# Mutating an antibody Fv against a LysR-type helix-turn-helix protein

The target is an HTH LysR-type domain-containing protein from Pseudomonadota, possibly just one domain of it.

Target sequence: MMAGRFPPLSTLRAFEAAARHLSFTQAAAELFMTQAAINHQIKTLEEWLGLKLFRQMNRRQLLTDKGQAYMAPIQDAL

Starting Fv: VH: EVQLVESGGGLVQPGGSLRLSCAASGYTIGQYWMNWVRQAPGKGLEWVGDIRPYSGITNYNQNFKDRFTISRDKSKNTAYLQMNSLRAEDTAVYYCARLKIDEDTIVALAYWGQGTLVTVSS VL: DIQMTQSPSSLSASVGDRVTITCRASESVSEDGEDYLNWFQQKPGKAPKLLIYSASSLQSGVPSRFSGSGSGTDFTLTISSLQPEDFATYYCHQPYNIVQAFGQGTKVEIK

Here is the predicted structure of the unmutated complex.
């Protein structure tokens, strides 16, 4: 994507909702998107940042410590 | 520089109640998983429960679900363990511990407080 | 719920001995090549200290004489040459299930 710019706003909205719910399905419902679209937005954001924000364990989404730290700046920007 | 300090332990009679505190410094408590773990004298570690970041949804070891409640207060950067209907077998040192989740492999209770002793005795 | 069983419950050993502790989970704690099994050391009056995460990875600052192995349901902690500061109680732990669990502990005593 465009170097030196903010990540796409849609990826930030997807991340913020997914982080609050720790569920891509619930984030999808909140944002009127499919789970696949949420997953795509999250992966796009992770590639943009060069960071892994979520890990899946035992059918649960875990927010990494870096994902936790990223949440506050995103919430301020939204 | 992450520090966790438990307080609020003491002597309480059976059937009584007690609230333990876990004061956090070096990070914001609502951003990470916070766990309570206890250890009865001469016994092993027993996971009590946790509270997840943001939503504050809690999970408990089934043995405690109806008697113990985990909460937090972000303005005081403190987690709590409310213990009701206490029994002699609840006598233990109670620890708070923060779950560390890195990008790669770590999912572990990497940060612990010093513990606070609760004694339930008539 | 996933129960964790350690063996032995206690052992006596001399400085320099090789010590092996096992931990068995009632269900697999491994998924997609990751092993969600941790080992802790606890000395009297102190909080537990993380030694090993992900079954075999040493936590920062932990001496290389500690090692972990295993996958699925069966795991082993090994101390290759026991030192005086290693006399402690050791716990395995699984964070894999929503309800987490520790093993009952293995006390390593001098003799």
């Amino acid at each position: 994507m465009m170097a030196g710019r903010f990540p796409p706003l849609s990826t930030l909205r997807a991340f913020e909702a997914a982080a609050r719910h720790l569920s891509f399905t619930q984030a999808a419902a909140e944002l009127f998107m499919t789970q696949a679209a949420i997953n795509h937005q999250i992966k796009t954001l992770e590639e943009w940042l060069g960071l892994k924000l979520f890990r899946q364990m035992n059918r649960r989404q875990l927010l990494t410590d870096k994902g936790q730290a990223y949440m506050a700046p995103i919430q301020d920007a939204l | 520089e992450v520090q966790l300090v438990e307080s609020g332990g003491g002597l309480v009679q059976p059937g009584g109640s007690l609230r333990l505190s876990c004061a956090a410094s070096g990070y914001t408590i609502g951003q990470y998983w916070m766990n309570w773990v206890r250890q009865a004298p001469g016994k092993g570690l027993e996971w009590v429960g946790d509270i997840r970041p943001y939503s504050g949804i809690t999970n408990y070891n089934q043995n405690f679900k109806d008697r113990f409640t985990i909460s937090r207060d972000k303005s005081k950067n403190t987690a709590y363990l409310q213990m009701n209907s206490l029994r002699a077998e609840d006598t233990a040192v109670y620890y708070c511990a923060r779950l560390k989740i890195d990008e790669d492999t770590i999912v572990a209770l990497a940060y612990w407080g010093q513990g606070t002793l609760v004694t339930v005795s008539s | 719920d996933i129960q964790m069983t350690q063996s032995p419950s206690s052992l006596s050993a001399s400085v320099g001995d090789r010590v092996t502790i096992t931990c068995r989970a009632s269900e697999s704690v491994s998924e997609d090549g990751e092993d969600y099994l941790n080992w802790f050391q606890q000395k009297p009056g102190k909080a537990p200290k993380l030694l090993i995460y992900s079954a075999s990875s040493l936590q920062s600052g932990v001496p290389s004489r500690f090692s972990g192995s295993g996958s699925g349901t069966d795991f082993t902690l090994t101390i290759s040459s026991l030192q005086p500061e290693d006399f402690a109680t050791y716990y395995c732990h699984q964070p894999y299930n929503i309800v987490q669990a520790f093993g009952q502990g293995t006390k390593v005593e001098i003799k």

HC and LC denote the binder's heavy and light chains, each numbered sequentially. The binder initially meets three parts of the target: a patch at Arg20 to Leu22, a strand-and-loop stretch from Lys52 to Thr64, and a helix bearing Asp65, Lys66, Gln68 and Met71.

All structures and binding outcomes here are predictions, with no measurements behind them. Each variant is made from the baseline, the best design so far.

## LC I98L

LC Ile98, in CDR-L3, packs against target Arg60. Does I98L strengthen the binder's hold?

Prediction: No, binding weakens.

Leucine still meets Arg60. LC Asn97 gains a hydrogen bond to target Asn58, while HC Thr105 loses one to target Arg55. Moving the side-chain branch may disturb neighbouring loops.

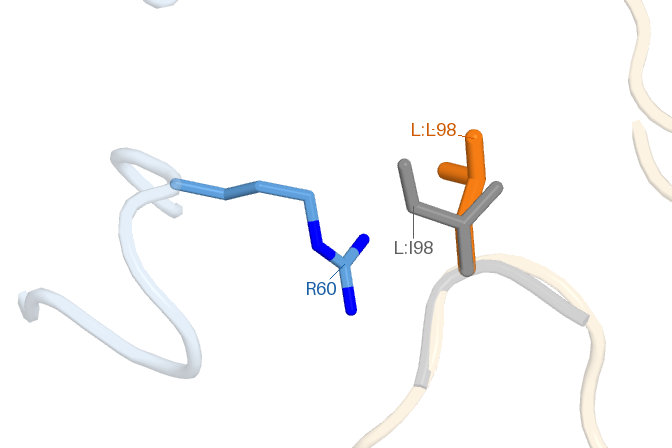
LC I98L beside target Arg60, with the old side chain gray, the new one orange and target residues blue. Each close-up shows one of several predicted models, with close polar atoms joined by dashes; the text follows the consensus of the predictions, so the two can differ.

## LC Y96S

LC Tyr96, in CDR-L3, lies against target Met57 and Asn58, and its backbone hydrogen-bonds to Asn58 and Arg60. How does Y96S stack up against the baseline?

Prediction: Far behind it.

No reliable pose emerges. Serine probably cannot replace the ring's broad packing surface.

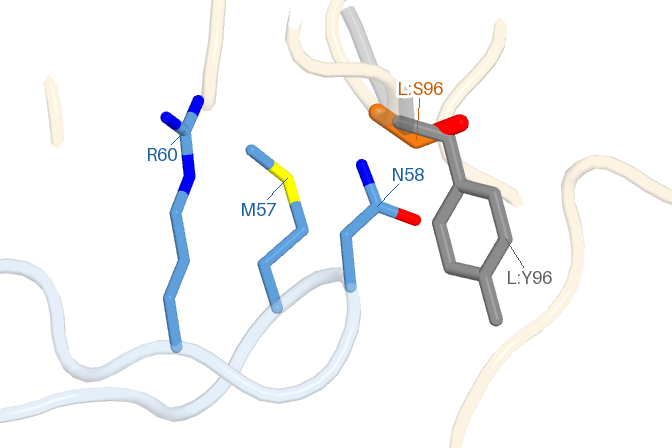
LC Y96S with target Met57, Asn58 and Arg60.

## HC Y32F/V107P

HC Tyr32, in CDR-H1, contacts target Asp65 and Gln68, while HC Val107, in CDR-H3, contacts Met57. With both mutations, how would affinity compare?

Prediction: Much lower.

The binder's placement becomes uncertain. Phenylalanine removes a hydroxyl and proline constrains the backbone, but their effects cannot be separated.

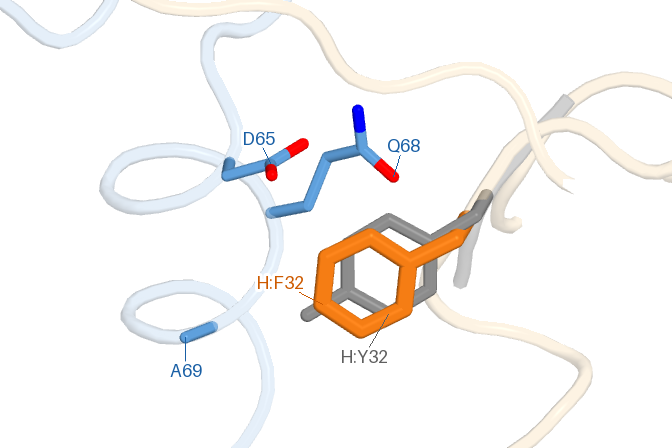
HC Y32F with target Asp65, Gln68 and Ala69.

## HC I106W

HC Ile106, in CDR-H3, hydrogen-bonds through its backbone to target Arg55. What does I106W do to the bound state?

Prediction: It is greatly destabilised.

No convincing complex forms in the model. The bulky indole may distort the loop that wraps around Arg55.

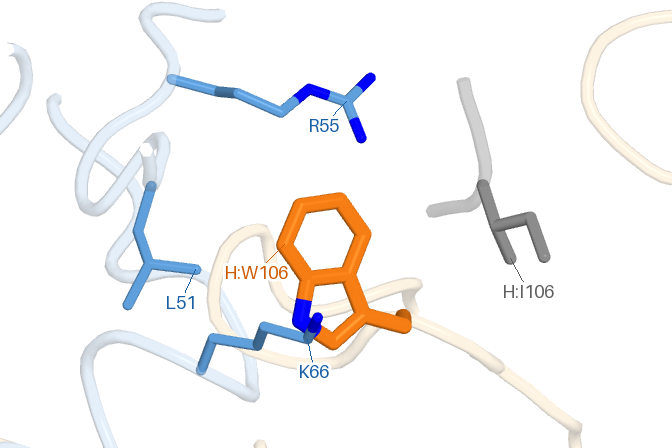
HC I106W laid onto the earlier design's pose, with target Leu51, Arg55 and Lys66.

## HC Q31E

HC Gln31, in CDR-H1, makes a backbone hydrogen bond to target Gln68. Is binding diminished by Q31E?

Prediction: Yes, it is diminished.

The binder adopts a different pose, with Glu31 just grazing target His40. A negative charge may be unwelcome on the helix that carries Asp65.

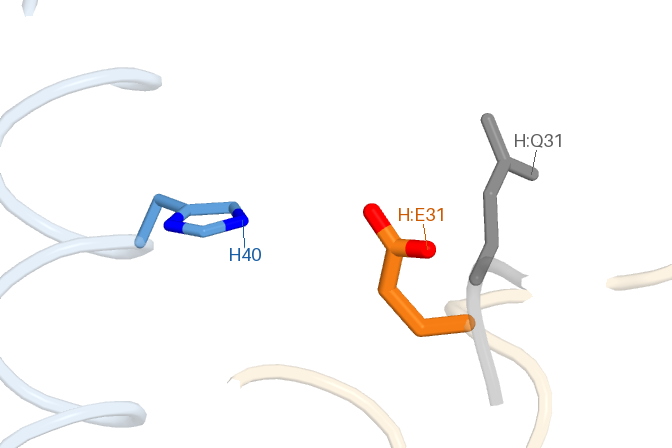
HC Q31E near target His40, with the old binder laid onto the new pose.

## HC Q31F

The same HC Gln31, bonded to target Gln68, now becomes aromatic. Does Q31F weaken binding?

Prediction: No, it strengthens it.

Phe31 packs against target Ala72. HC Trp33 gains contact with target Leu62, while HC Pro53 leaves Gln68. The ring probably covers nonpolar helix surface better than glutamine does. This variant becomes the baseline.

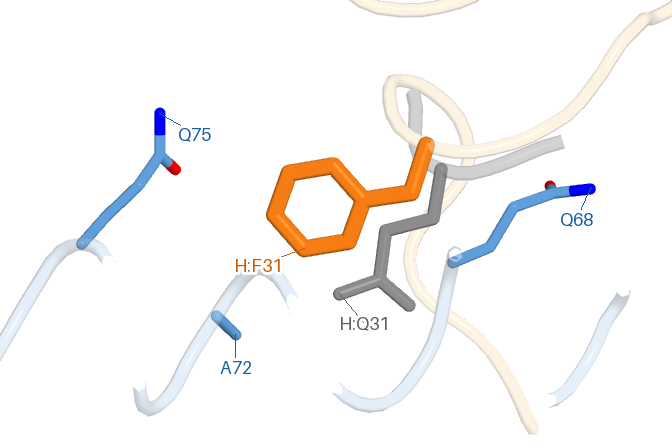
HC Q31F with target Gln68, Ala72 and Gln75.

## HC I101K

HC Ile101, in CDR-H3, rests on target Leu62 and Thr64 and forms backbone hydrogen bonds with Asp65. Does I101K tighten binding?

Prediction: No, binding is far weaker.

The pose changes, and Lys101 finds no lasting partner. Despite the nearby aspartate, this spot seems to need nonpolar packing.

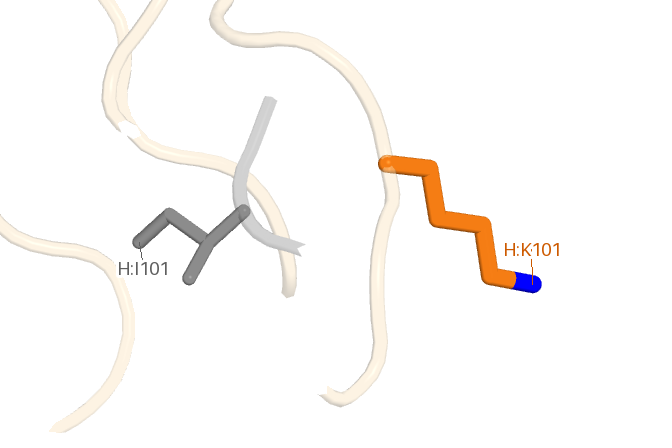
HC I101K with the old binder laid onto the new pose and no target residue close enough to draw.

## HC E103R and LC Y96S

HC Glu103, in CDR-H3, forms a salt bridge with target Lys66 and both packs against Lys52 and bonds to its backbone. LC Tyr96 covers target Met57 and Asn58. Where does this pair of mutations rank?

Prediction: Far behind the baseline.

The complex has no dependable pose. Arginine could repel the lysines, but Y96S alone already causes a large predicted loss, so the effect of E103R is unknown.

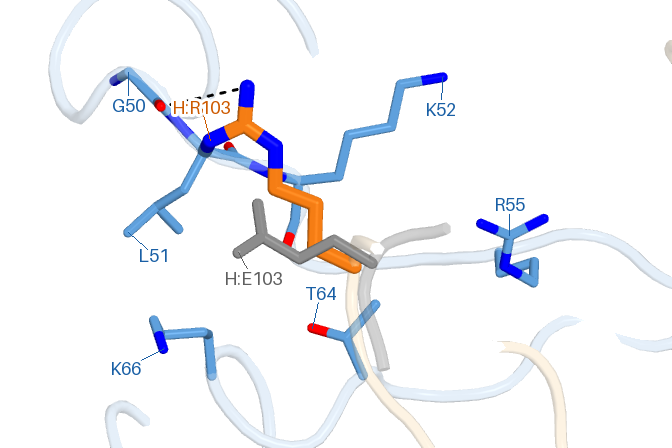
HC E103R with target Gly50, Leu51, Lys52, Arg55, Thr64 and Lys66.

## LC P95I

LC Pro95, in CDR-L3, only brushes target Met57 and Arg60. How would affinity compare with isoleucine here?

Prediction: Much lower.

Ile95 gains a backbone hydrogen bond to Arg60, and HC Trp33 loses target Leu62. These changes hardly explain so large a drop. Proline may be shaping the loop.

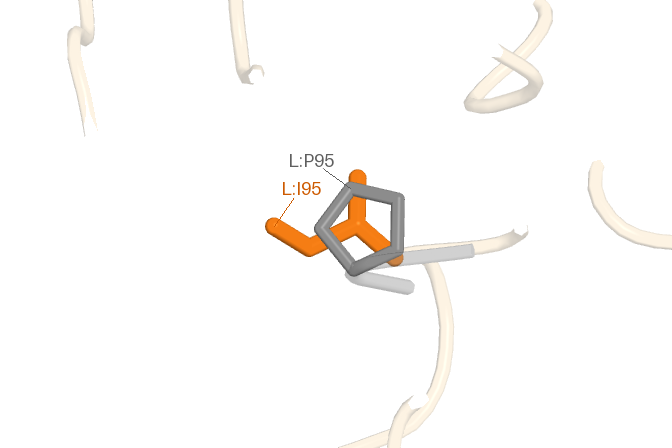
LC P95I, with no target residue close enough to draw.

## LC E31H/Y36L

In CDR-L1, LC Glu31 hydrogen-bonds to the backbone of target Asn58, and LC Tyr36 packs against Met57. How do these mutations affect the bound state?

Prediction: They destabilise it severely.

No trustworthy pose is found. Losing the carboxylate, the tyrosine ring or both could be responsible.

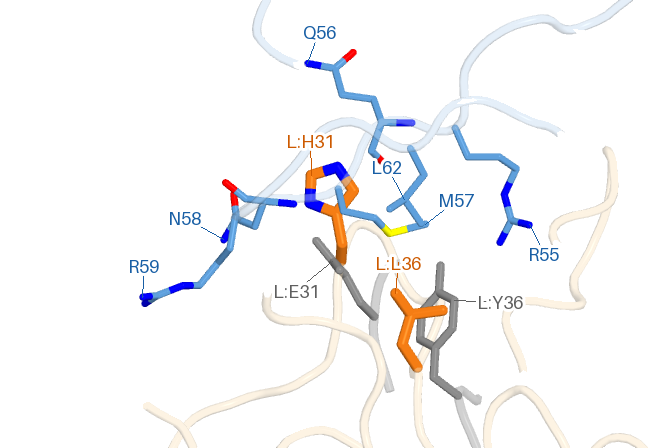
LC E31H/Y36L with target Arg55, Gln56, Met57, Asn58, Arg59 and Leu62.

## LC I98T

LC Ile98 leans on target Arg60. Is binding diminished by I98T?

Prediction: No, it is about the same.

Threonine makes only faint contact with Arg60, so that packing seems dispensable. Unlike leucine, it keeps isoleucine's beta branch, which may suit the loop. The baseline stays.

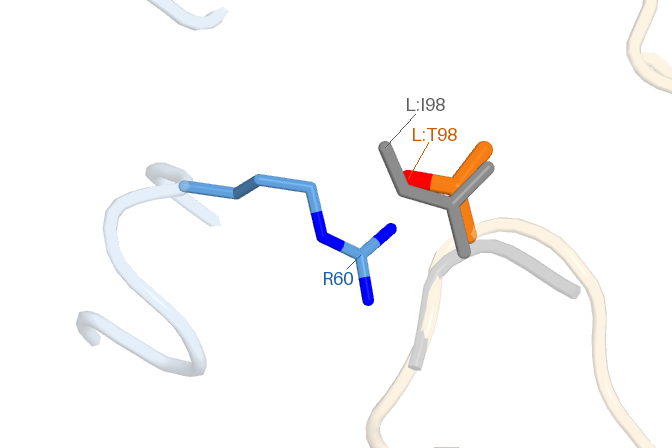
LC I98T beside target Arg60.

## LC P95M

LC Pro95, lightly touching target Met57 and Arg60, now takes a flexible side chain. Does P95M weaken binding?

Prediction: Yes, greatly.

The model cannot place the binder with confidence. Together with P95I, this suggests that proline's rigidity supports the neighbouring LC Tyr96.

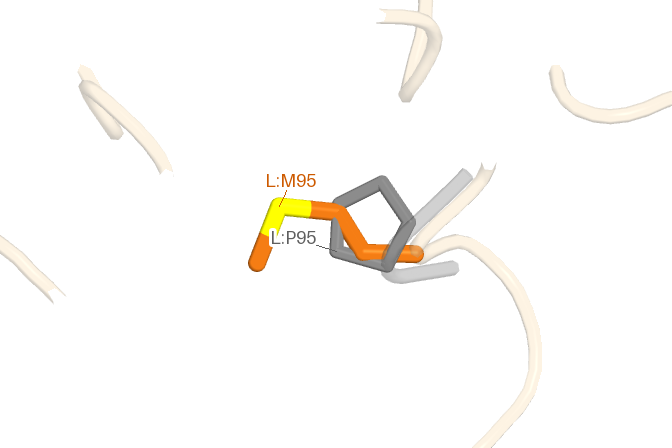
LC P95M laid onto the earlier design's pose, with no target residue close enough to draw.

## HC R52Y and LC I98T

HC Arg52, in CDR-H2, bonds to the backbone of target His21 and packs against Leu22. LC Ile98 contacts target Arg60. Do these mutations strengthen the binder's hold?

Prediction: Yes, binding strengthens.

Tyr52 keeps the Leu22 contact and bonds to the backbone of target Ala19, while Thr98 skims Arg60. HC Phe31 moves from target Ala72 to Leu63 and Gln68, gaining a backbone bond to Gln68. HC Tyr32 loses its own backbone bond there and its Asp65 contact.

Since I98T alone is neutral, R52Y probably supplies the gain, perhaps by placing an uncharged ring against Leu22 near positive Arg20. Both mutations enter the baseline.

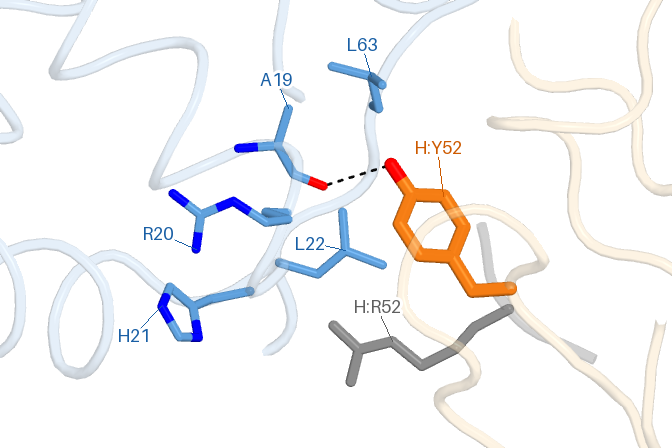
HC R52Y with target Ala19, Arg20, His21, Leu22 and Leu63.

## LC Y96L

LC Tyr96 packs against target Met57 and Asn58, with backbone bonds to Asn58 and Arg60. How does Y96L stack up?

Prediction: Far behind the baseline.

Leucine keeps the packing but loses those bonds. LC Glu31 and Tyr36 gain contacts with target Met57 and Arg55, respectively, while HC Tyr54 and Ser55 lose interactions with target Glu16, Gln75 and Arg20. As with serine, losing the ring may unsettle the wider interface.

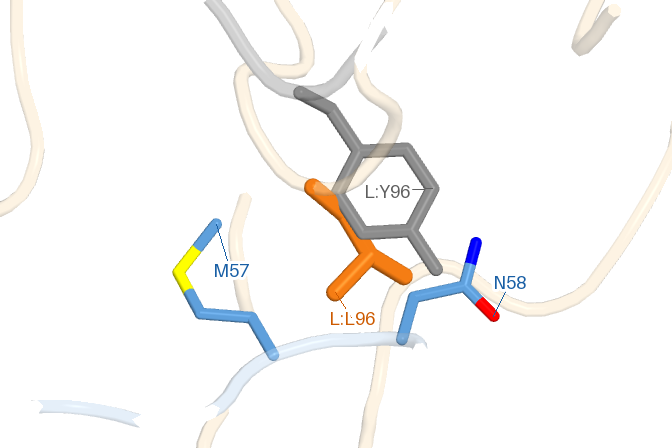
LC Y96L with target Met57 and Asn58.

## HC K100V

HC Lys100, in CDR-H3, is only just in contact with target Asp65. How would affinity compare with K100V?

Prediction: Roughly unchanged.

Valine has no consistent target contact, suggesting that the lysine contributes little. The baseline stays.

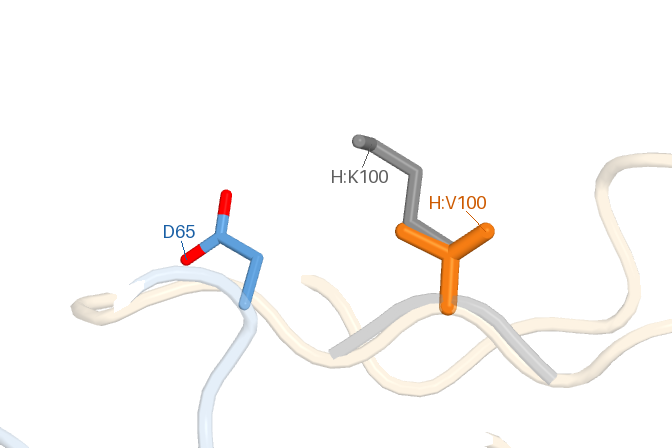
HC K100V near target Asp65.

## HC Y32H

HC Tyr32 now packs against target Gln68. What is the impact of Y32H on the bound state?

Prediction: It is stabilised.

His32 keeps the packing and adds a hydrogen bond to Gln68, although HC Tyr54 loses its bond to target Glu16. The smaller, polar ring probably pairs better with the glutamine. This variant becomes the baseline.

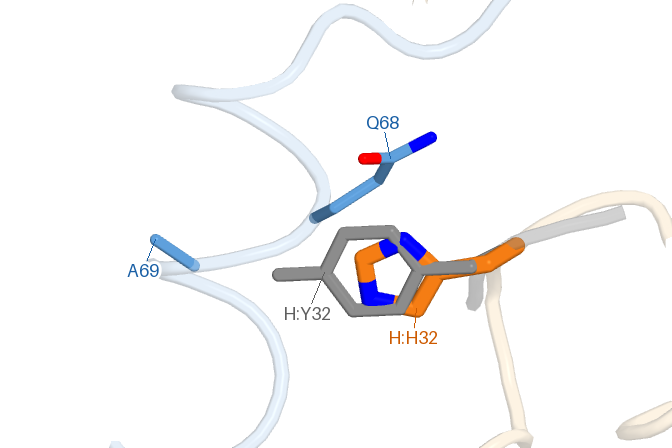
HC Y32H with target Gln68 and Ala69.

## HC S55Q

HC Ser55, in CDR-H2, grazes target Arg20. Is binding diminished by S55Q?

Prediction: No, it stays about level.

Glutamine packs against Arg20, and HC Lys100 gains a salt bridge with target Asp65. These polar partners may be equally comfortable in water. The baseline stays.

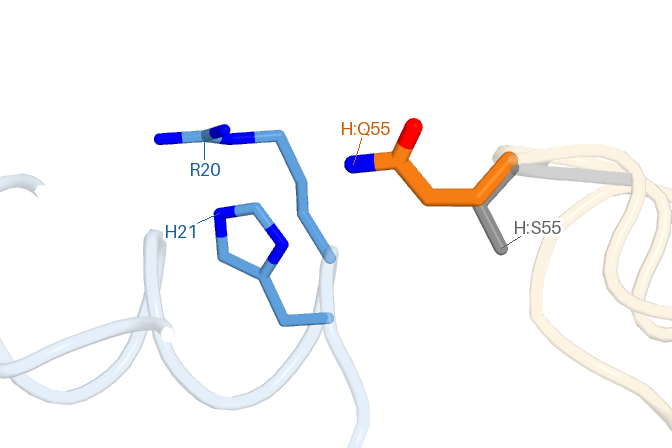
HC S55Q with target Arg20 and His21.

## HC D104N

HC Asp104, in CDR-H3, hydrogen-bonds through its backbone to target Arg55. Does D104N weaken binding?

Prediction: No, binding looks unaffected.

Asparagine touches Arg55 only lightly. Neighbouring loop residues probably hold the arginine well enough, and the mutation is not kept.

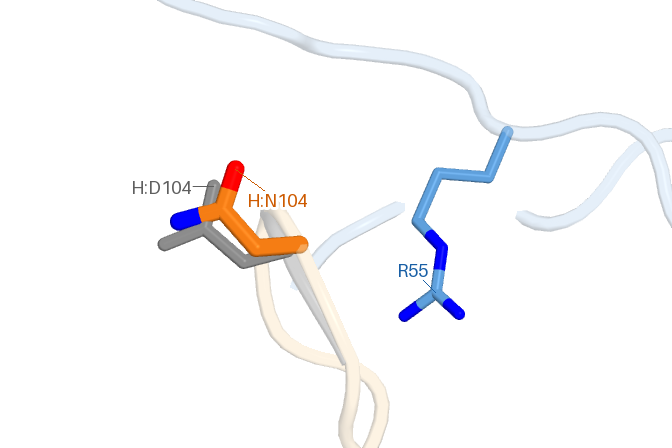
HC D104N beside target Arg55.

## The best design

The best design combines HC Q31F/Y32H/R52Y with LC I98T. It has a confidently modelled interface and is predicted to bind far better than the starting Fv.

Final Fv: VH: EVQLVESGGGLVQPGGSLRLSCAASGYTIGFHWMNWVRQAPGKGLEWVGDIYPYSGITNYNQNFKDRFTISRDKSKNTAYLQMNSLRAEDTAVYYCARLKIDEDTIVALAYWGQGTLVTVSS VL: DIQMTQSPSSLSASVGDRVTITCRASESVSEDGEDYLNWFQQKPGKAPKLLIYSASSLQSGVPSRFSGSGSGTDFTLTISSLQPEDFATYYCHQPYNTVQAFGQGTKVEIK

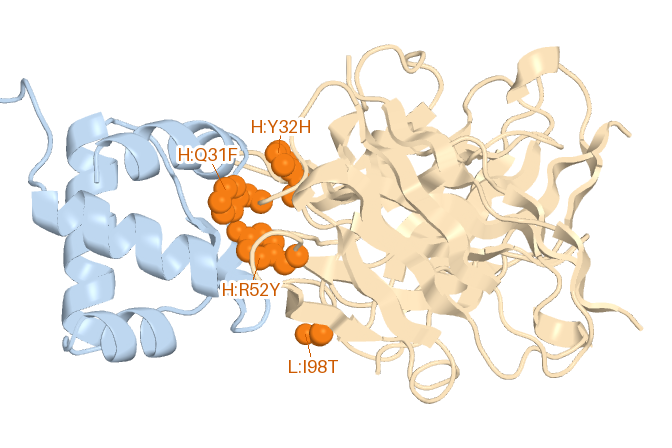
The whole final complex, with the target pale blue, the binder pale orange and side chains that differ from the start as orange spheres.

## What this target wants

Along the target helix, the predictions favor a nonpolar ring at HC 31, where phenylalanine ends up against Leu63, Gln68 and Met71, and histidine at HC 32 to hydrogen-bond with Gln68. At target Ala19 and Leu22, they favor tyrosine at HC 52, which both packs and bonds to the backbone.

In the centre, they favor keeping nonpolar HC Ile101 against target Leu62 and Thr64. The modelled CDR-H3 also holds target Arg55 through backbone bonds and a salt bridge from HC Asp102, a residue left untested. At target Met57 and Asn58, the predictions favor aromatic LC Tyr96 with Pro95 beside it.

They argue against glutamate at HC 31, lysine at HC 101, tryptophan at HC 106 and leucine at LC 98. HC Glu103 and Val107 and LC Glu31 and Tyr36 are sensible to keep, though each changes only in a double mutant. HC 55, 100 and 104 tolerate the replacements tried, and LC 98 accepts threonine, all without a predicted gain of their own.